The target is a YigZ family protein from Corynebacterium poyangense, and the sequence used may be just one domain of it. The site combines the edge of a beta strand, a neighboring helix and the surrounding loops.

Target sequence: MYSCPAENFRGSCEWEVQRSRFICVIGRIQSEKEARQFIDTVRREYPDARHHCHAFIVHSTDAQPRAYSSDDGEPAGTAGRPMLDVLQGSGLQDVVVVVVRYFGGIKLGTGGLVKAYSHSVTLGLELVPRVIRSRQNLYRVEIAHASAGKYQAEFRARGLNIIEVKYEEAVRLLLACAPEEEDYVRNLVAAVTQGEHDVVEAGQRWVDIPEETPVRG

The binder is an 89-residue miniprotein with a short strand and three helices.

Starting design: MPRRPKQRFDPGVTFSLDDLFAAFRAYARQRGRRLDLDDPANRRRLINAFYAEYQRLRRENPDDAGATLAALLARVRARAEALVERLLA

Predicted structure:
Amino acid sequence: MYSCPAENFRGSCEWEVQRSRFICVIGRIQSEKEARQFIDTVRREYPDARHHCHAFIVHSTDAQPRAYSSDDGEPAGTAGRPMLDVLQGSGLQDVVVVVVRYFGGIKLGTGGLVKAYSHSVTLGLELVPRVIRSRQNLYRVEIAHASAGKYQAEFRARGLNIIEVKYEEAVRLLLACAPEEEDYVRNLVAAVTQGEHDVVEAGQRWVDIPEETPVRG
Amino acid sequence: MPRRPKQRFDPGVTFSLDDLFAAFRAYARQRGRRLDLDDPANRRRLINAFYAEYQRLRRENPDDAGATLAALLARVRARAEALVERLLA
């Protein structure tokens, strides 16, 4: 499992230092292709900026996350790598950040640029809602339309994760759980439906689950 | 002197996280409680809860995302008791 931004998240943060404006745009992606599309979108939104410095991290199943950065014409090492370092320190994957800068007449110097690009990502990260992506087992349950509302309410009240509902000839529920929870899910479905519905294995999927952080520690 | 950061959820209303956190601190103090938003975990729980409400409101009002966010900011402040209790428990 791994931490990532919430589904479809995109946010931005703008700040100013020594009259220069820095705009950080940060969002969730699921592939290098999506990251590049996100960067292209930001280029079109800020077409008058000379540089669209960026960094992104893509989750890889059974491998280390893939990390990318670009100074995009800023002095070498002043933008992309500082941004990636902050992004890596966040613990997030499947995330992209783009920072644009508008010069305000006061030079920041190389060290000033490094600090400003790093700080821009730090500010952007403060806005990012997080979820855990987990590879979970899927179970399909087909129920009669007459019972669908009651059973869904009972399942949700007892903490089952219903990730998909399809209304066809019957109502098809797709339940997700951790592998160690299979017996709990099967027993609960049987109890709620009085054994009238089969629980059929339906593979595995990456599923977004809430980030649980202890209130006290 | 640096200007205060401005934040957006796209497509969204510009806001300040500092103002949001200050409002929740003030609400906790009014109830005789202290909300420790110097703790990054508490800030993260607040942001997660805030965005979850935003997504729910968007699903209920898909054609008005910008006004929806502004209404959410007001609603979250008005419903701060539940959020503060979850963060303090």
């Amino acid at each position: 499992m791994y931490s990532c931004p919430a589904e479809n998240f995109r946010g931005s943060c703008e700040w100013e230092v020594q009259r220069s404006r820095f705009i950080c745009v940060i969002g969730r992606i699921q592939s290098e292709k999506e990251a590049r599309q996100f960067i292209d979108t930001v280029r079109r939104e800020y077409p008058d900026a000379r540089h669209h410095c960026h960094a992104f991290i893509v989750h890889s199943t059974d491998a280390q996350p893939r990390a990318y950065s670009s100074d995009d014409g800023e002095p070498a090492g002043t933008a992309g790598r500082p941004m990636l370092d902050v992004l890596q320190g966040s613990g997030l994957q499947d995330v992209v950040v783009v920072v644009v800068r508008y010069f305000g007449g006061i030079k920041l110097g190389t060290g000033g640029l490094v600090k400003a690009y790093s700080h821009s990502v730090t500010l952007g990260l403060e806005l990012v809602p997080r979820v855990i992506r987990s590879r979970q087992n899927l179970y399909r349950v087909e129920i009669a339309h007459a019972s669908a509302g009651k059973y869904q309410a009972e399942f949700r009240a007892r903490g089952l994760n219903i990730i998909e509902v399809k209304y066809e000839e019957a109502v098809r529920l797709l339940l997700a759980c951790a592998p160690e929870e299979e017996d709990y899910v099967r027993n609960l479905v049987a109890a709620v439906t009085q054994g009238e519905h089969d629980v059929v294995e339906a593979g595995q999927r990456w599923v977004d689950i809430p980030e649980e952080t202890p209130v006290r520690g | 002197m640096p200007r205060r950061p401005k934040q957006r959820f796209d497509p969204g209303v510009t806001f300040s996280l500092d103002d949001l956190f200050a409002a929740f601190r003030a609400y906790a103090r009014q109830r005789g409680r202290r909300l420790d938003l110097d703790d990054p975990a508490n800030r993260r729980r607040l942001i997660n809860a805030f965005y979850a409400e935003y997504q729910r409101l968007r699903r209920e009002n898909p054609d008005d995302a910008g006004a929806t966010l502004a209404a959410l900011l007001a609603r979250v402040r008005a419903r701060a008791e539940a959020l503060v209790e979850r963060l303090l428990a």

All structures and binding outcomes here are computational estimates, and none has been measured. Each variant is made from the current lead, the best design so far, and compared with it.

The binder's Ala41, in helix 2, grazes target Thr213. Is the A41V variant predicted to retain less affinity than the starting design? No, it retains about the same. Valine also brushes target Pro214, but such glancing contact probably buries too little surface to matter. The mutation is not kept.

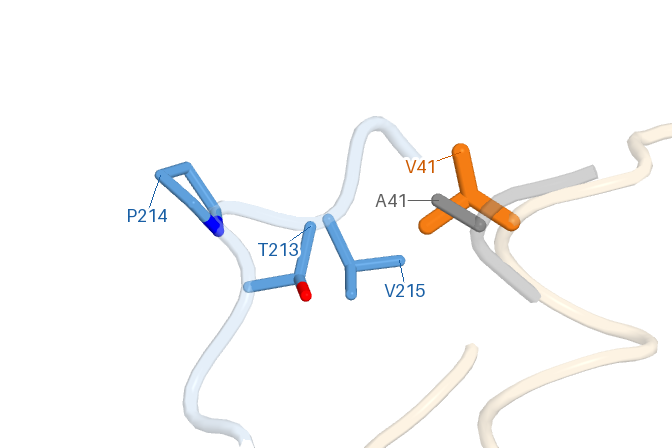
A41V beside target Thr213, Pro214 and Val215, with the old side chain in gray, the new one in orange and target residues in blue. Each close-up shows one of several predicted models, with close polar atoms joined by dashes; the text counts only contacts that most of the models share.

In the binder's strand, Arg8 bonds backbone to backbone with target Ser12, while Leu88 in helix 3 skims target Val215. Does R8H/L88A render the binder less effective in the model? No, it is about equally effective, and the lead stands. Ala88 makes no lasting contact, but His8 keeps the strand hydrogen bonding, which uses main-chain atoms rather than the side chain.

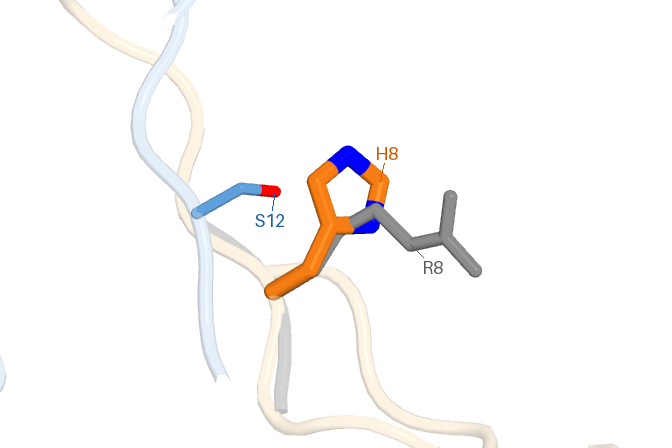
R8H next to target Ser12.

On binder helix 2, Asn48 hydrogen-bonds to target Glu211 and the Arg130 backbone, and Tyr51 rests against target Ala6, Phe9 and Pro129. Does N48S/Y51F leave predicted binding intact? No, it probably impairs it, and the pair is dropped. Ser48 keeps the backbone bond and touches target Pro129 but misses Glu211, while Phe51 keeps tyrosine's packing partners. Binder Arg3 also loses its salt bridge to target Glu16. The shorter side chain at 48 or the missing hydroxyl at 51 could be responsible.

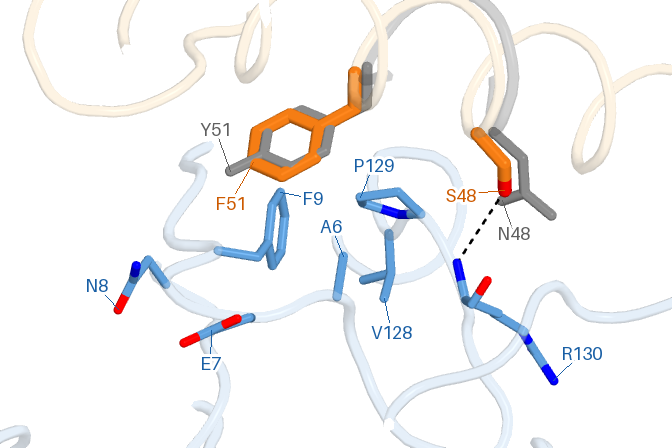
N48S/Y51F among target Ala6, Phe9, Pro129 and Arg130.

Lys6 of the binder's strand pairs through its backbone with target Glu14. Does modelled binding survive K6N? Yes, essentially intact, so the lead is unchanged. Asn6 pairs in the same way, suggesting that lysine's charge is dispensable. The salt bridge from binder Arg3 to target Glu16 disappears at no evident cost.

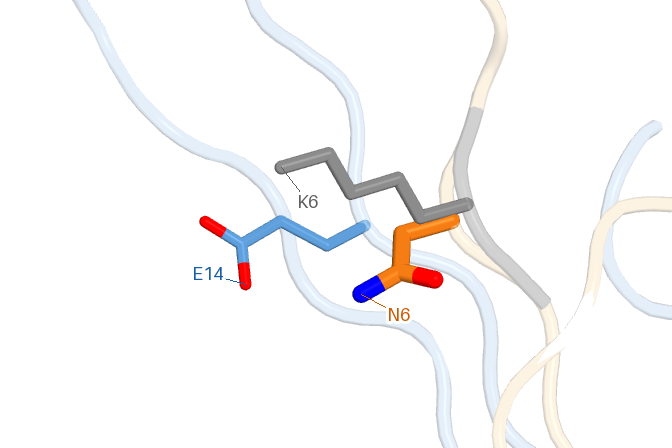
K6N next to target Glu14.

Phe9, in the binder's strand, lies against target Phe9 and Leu127, and binder Tyr51 covers target Ala6, Phe9 and Pro129. Should F9Q/Y51H be considered a gain-of-binding variant? No, it is predicted to lose a great deal of binding and is discarded. The model cannot place this binder reliably, so there are no new contacts to interpret. Making both residues smaller and more polar plausibly undoes the hydrophobic cluster around target Phe9, though their separate shares are unknown.

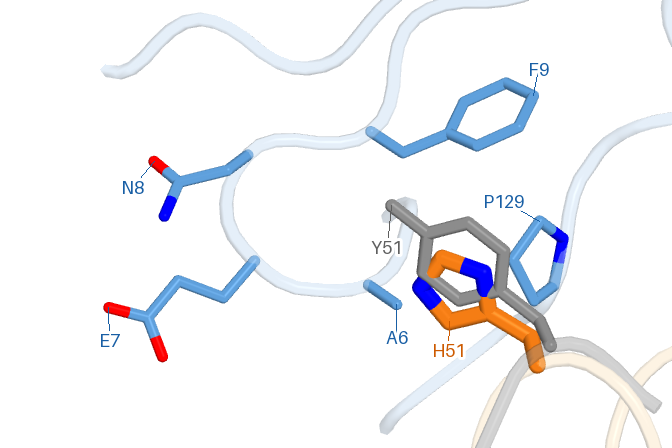
Y51H, from F9Q/Y51H, with target Ala6, Phe9 and Pro129.

Just past the binder's strand, Asp10 meets target Arg10 through backbone hydrogen bonding, packing and a salt bridge. Is the D10A variant expected to retain less affinity than the current lead? No, about the same, and the lead stays. Ala10 has no persistent contact with the target. Salt bridges often yield little net benefit when water competes for both charges, which may apply here.

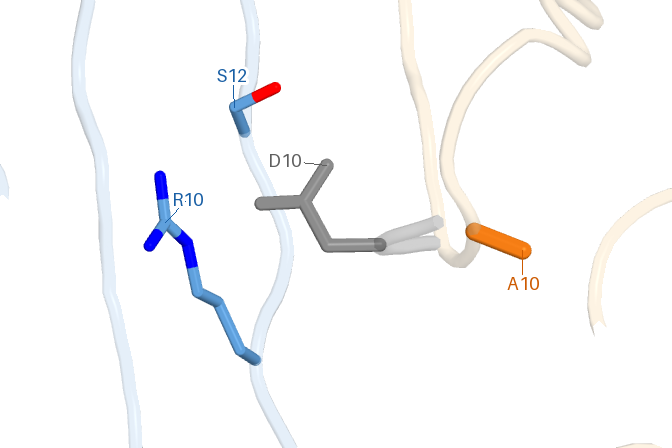
D10A near target Arg10 and Ser12.

The binder's last residue, Ala89, only brushes target Val215. Does A89F make the binder less effective in the prediction? No, it is about as effective and is not adopted. Phe89 finds no stable partner on the target, and a large hydrophobic group presumably offers little without a surface to bury against.

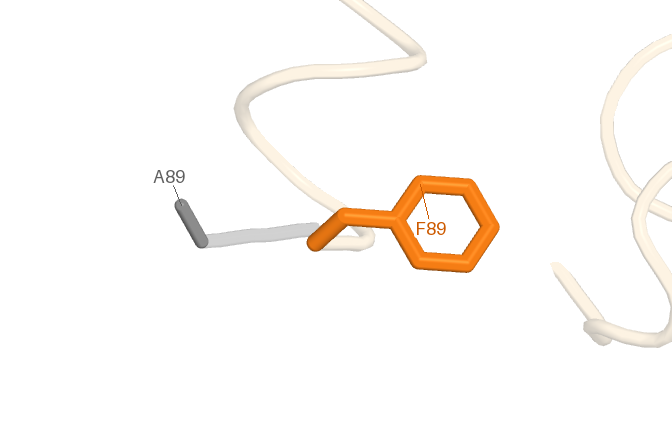
A89F, with the old binder overlaid on the new pose and no target residue near enough to draw.

Arg44 on binder helix 2 forms a salt bridge with target Glu211 but also lies against the like-charged target Arg130. Does R44H leave computed binding intact? Yes, essentially untouched, and the lead remains. His44 still contacts Arg130 but gives up the salt bridge. Binder Asn48 trades its bond to Glu211 for contact with target Pro129, and binder Gln55 releases the target Glu7 backbone. Relief from charge repulsion may offset the losses.

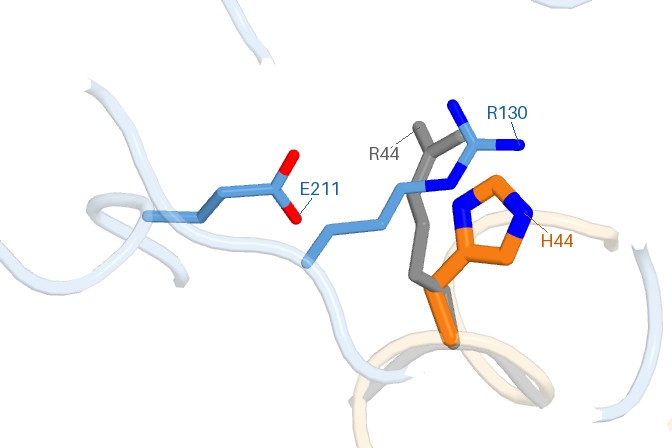
R44H with target Arg130 and Glu211.

Arg45, also on helix 2, lies along target Thr213 and Val215 and hydrogen-bonds to the Pro214 backbone, while Arg86 on binder helix 3 skirts Val215. Does predicted binding survive R45L/R86N? Yes, about intact, with no change of lead. Leu45 settles against target Pro214, and Asn86 grazes target Pro214 and Arg216. The links made by binder Arg3 and Gln55 also lapse. The target's C-terminal tail seems undemanding about its partners.

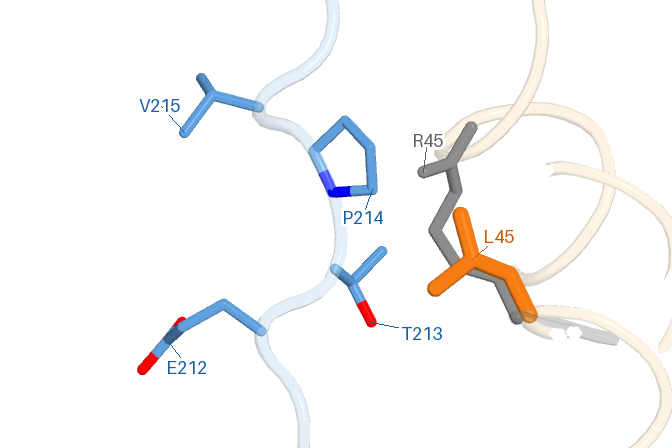
R45L, from R45L/R86N, along target Glu212 to Val215.

Gln7, in the binder's strand, sits against target Cys13 and Leu127. Should Q7Y count as a gain-of-binding variant? Yes, it is predicted to gain binding, and it becomes the current lead. Tyr7 keeps those neighbors, extends to target Leu123 and hydrogen-bonds to that residue's backbone. Elsewhere, binder Arg43 gains a salt bridge to target Glu126, and binder Gln55 lets go of target Glu7. The ring likely fills the nonpolar space between the target's strand and helix better than glutamine does, with the hydroxyl anchoring its tip.

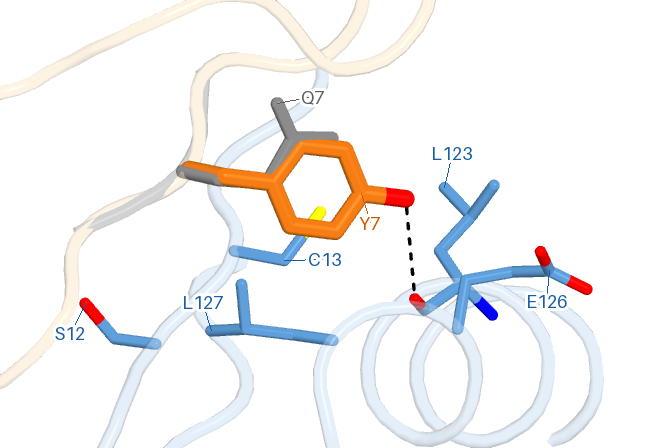
Q7Y with target Cys13, Leu123 and Leu127.

Besides Tyr7, with its packing and its bond to target Leu123, the binder's loop residue Phe15 also touches target Leu127. Is the Y7F/F15K variant predicted to retain less affinity than the current lead? Yes, far less, and it is set aside. Phe7 stays against target Cys13 and Leu127 but loses Leu123 altogether, and Lys15 has no regular contact. Binder Gln55 regains its bond to target Glu7. Losing the hydroxyl and putting a charge in place of Leu127's aromatic cover could both hurt.

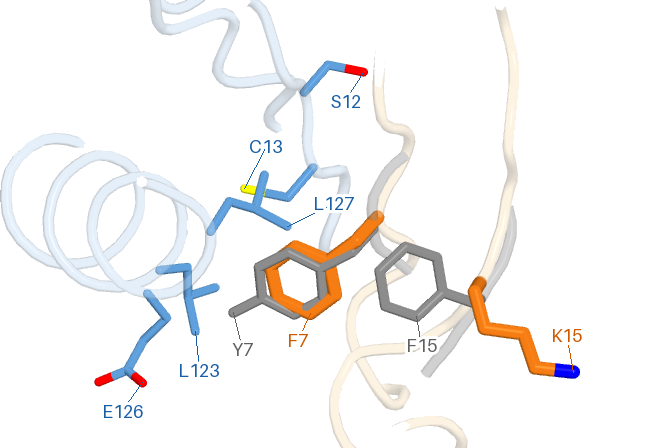
Y7F/F15K around target Cys13, Leu123 and Leu127.

Binder Asp10 still engages target Arg10, and Phe21 on binder helix 1 just reaches target Glu126. Does D10W/F21Y render the binder less effective in the model? No, about equally effective, so the Q7Y design remains the lead. Trp10 keeps the backbone bonding and packing without the salt bridge, and Tyr21 remains marginal. With both alanine and tryptophan tolerated, position 10 appears permissive.

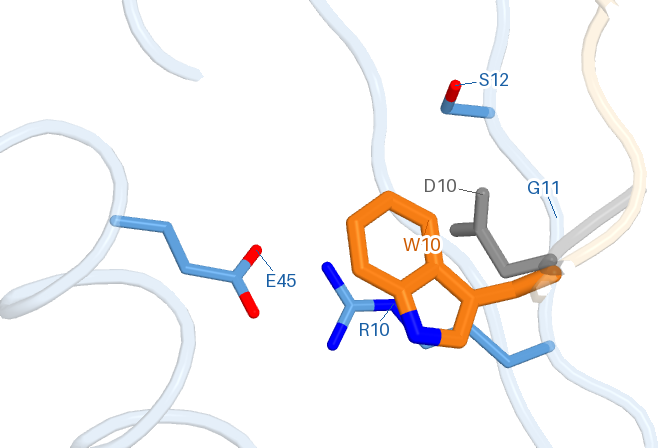
D10W, from D10W/F21Y, near target Arg10, Gly11 and Ser12.

Leu17, on binder helix 1, leans on target Glu126. Does L17K leave predicted binding intact? Yes, essentially unchanged, and it is not carried forward. Lys17 forms a salt bridge with Glu126, and binder Tyr7 hydrogen-bonds to it too, but binder Arg43 loses its own bridge there. Target Leu127 exchanges contact with binder Phe9 for binder Ile47, and binder Arg44 moves against target Glu211. The gains and losses apparently cancel.

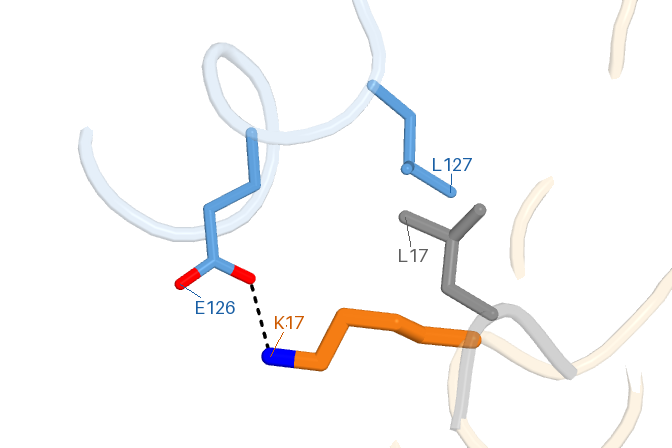
L17K beside target Glu126 and Leu127.

Binder Phe15 covers target Leu127, while binder Leu88 now grazes target Arg216. Does modelled binding survive F15D/L88F? No, it weakens sharply, and the variant is rejected. Neither new residue holds a target contact, although binder Gln55 again reaches target Glu7. Position 15 is the likelier cause, since position 88 is peripheral and tolerated alanine. Both variants with a charge at 15 fare badly, perhaps through lost packing or a disturbed binder fold, but each carries a second mutation.

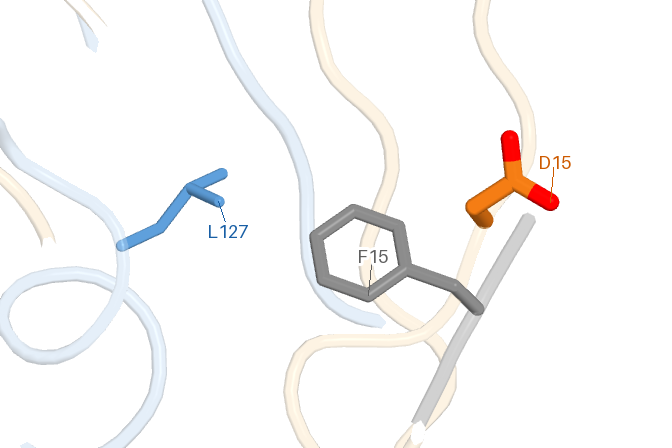
F15D, from F15D/L88F, with target Leu127.

Binder Arg44 lies against target Arg130 and bridges to Glu211, and the binder's terminal Ala89 skims target Arg216. Should R44E/A89D be considered a gain-of-binding variant? No, it suffers a large predicted loss and is not kept. The binder shifts on the target, with Glu44 touching Arg130 but forming no salt bridge, and Asp89 making no firm contact. Since histidine is tolerated at 44, losing arginine seems insufficient as an explanation. The added negative charges may instead repel the target's acidic Glu211 and Glu212.

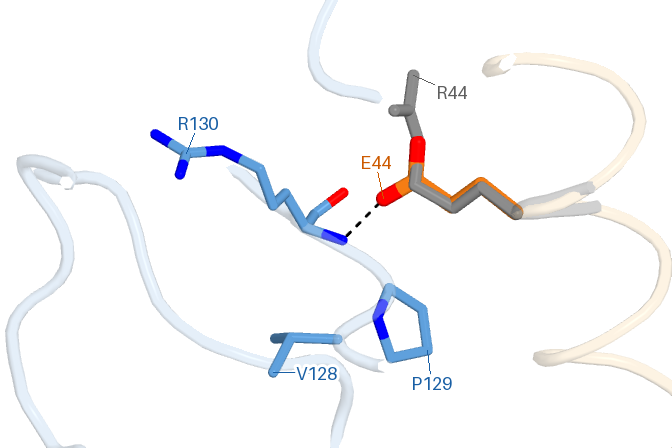
R44E, from R44E/A89D, near target Val128, Pro129 and Arg130, with the old binder overlaid on the new pose.

Neither Asp64, in a binder loop, nor Ala82, on helix 3, has a consistent contact with the target. Is the D64A/A82E variant predicted to retain less affinity than the current lead? No, it holds more, and it takes over as the lead. Ala64 and Glu82 make no lasting target contact either, so the contacts do not explain the gain. An effect on the binder's own fold is conceivable, and neither mutation can be credited alone.

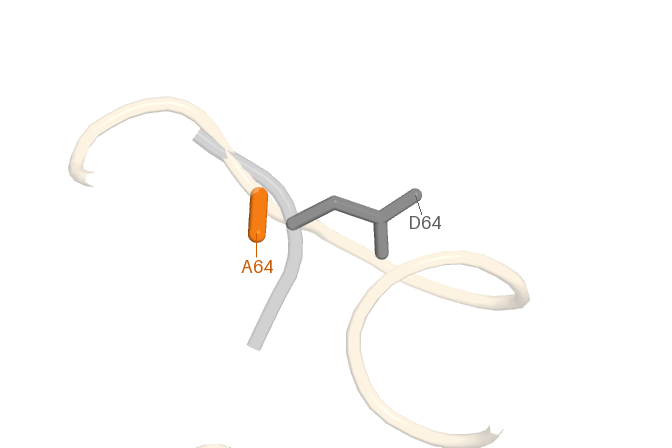
D64A, from D64A/A82E, with no target residue near enough to draw.

In this lead, binder Asp10 still pairs with target Arg10, and binder Tyr51 rests on target Ala6, Phe9 and Pro129. Does D10L/Y51F make the binder less effective in the prediction? Yes, less effective, and the lead stands. Leu10 loses the salt bridge but keeps the backbone bonding and adds contact with target Gly11, while Phe51 keeps the same neighbors. Binder Arg3, Asn48 and Gln55 even gain contacts. Given the tolerance at position 10 and the probable loss with N48S/Y51F, suspicion falls on removing the Tyr51 hydroxyl, although Y51F is never tested alone and no hydrogen bond is seen to account for it.

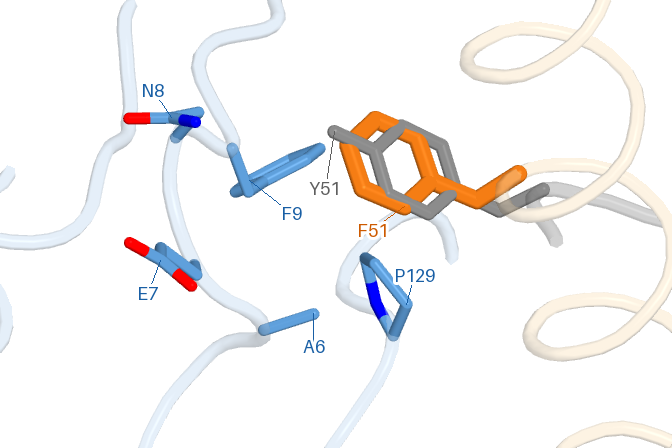
Y51F, from D10L/Y51F, with target Ala6, Phe9 and Pro129.

The best design overall is Q7Y/D64A/A82E, which is predicted to bind far better than the starting design, with a confidently modelled interface.

Final design: MPRRPKYRFDPGVTFSLDDLFAAFRAYARQRGRRLDLDDPANRRRLINAFYAEYQRLRRENPDAAGATLAALLARVRARAEELVERLLA

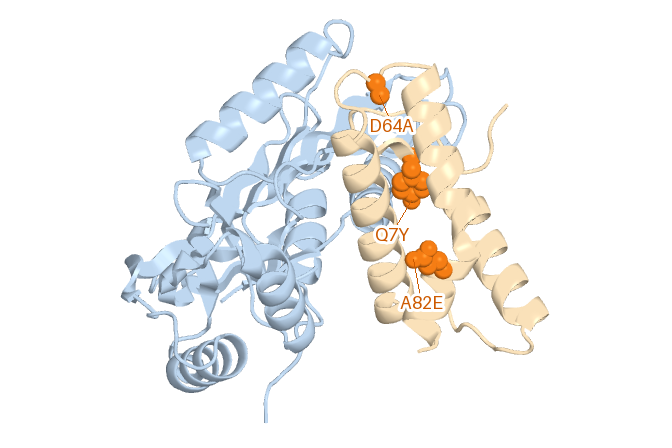
The whole final complex, with the target in pale blue, the binder in pale orange and the side chains that differ from the start as orange spheres.

For this target, the predictions favor a binder whose backbone pairs with target Arg10, Ser12 and Glu14. The side chains at binder positions 6, 8 and 10 can vary, while aromatic residues appear to carry the interface. The clearest preference is tyrosine at 7, filling the space by target Cys13, Leu123 and Leu127 and bonding to the Leu123 backbone. Evidence from paired mutations also favors keeping binder Phe9 and Phe15 against target Leu127, and Tyr51 against target Ala6, Phe9 and Pro129. Binder Asn48, bonded to the target Arg130 backbone, is tentatively worth keeping, and Ala64 with Glu82 is favored for reasons unknown.

The predictions argue against charge at binder position 15, smaller polar residues at 9 and 51 together, removing the tyrosine hydroxyls, and acidic residues at 44 and 89 together. Rearranging peripheral salt bridges or adding hydrophobic bulk near the target's tail brings little predicted benefit.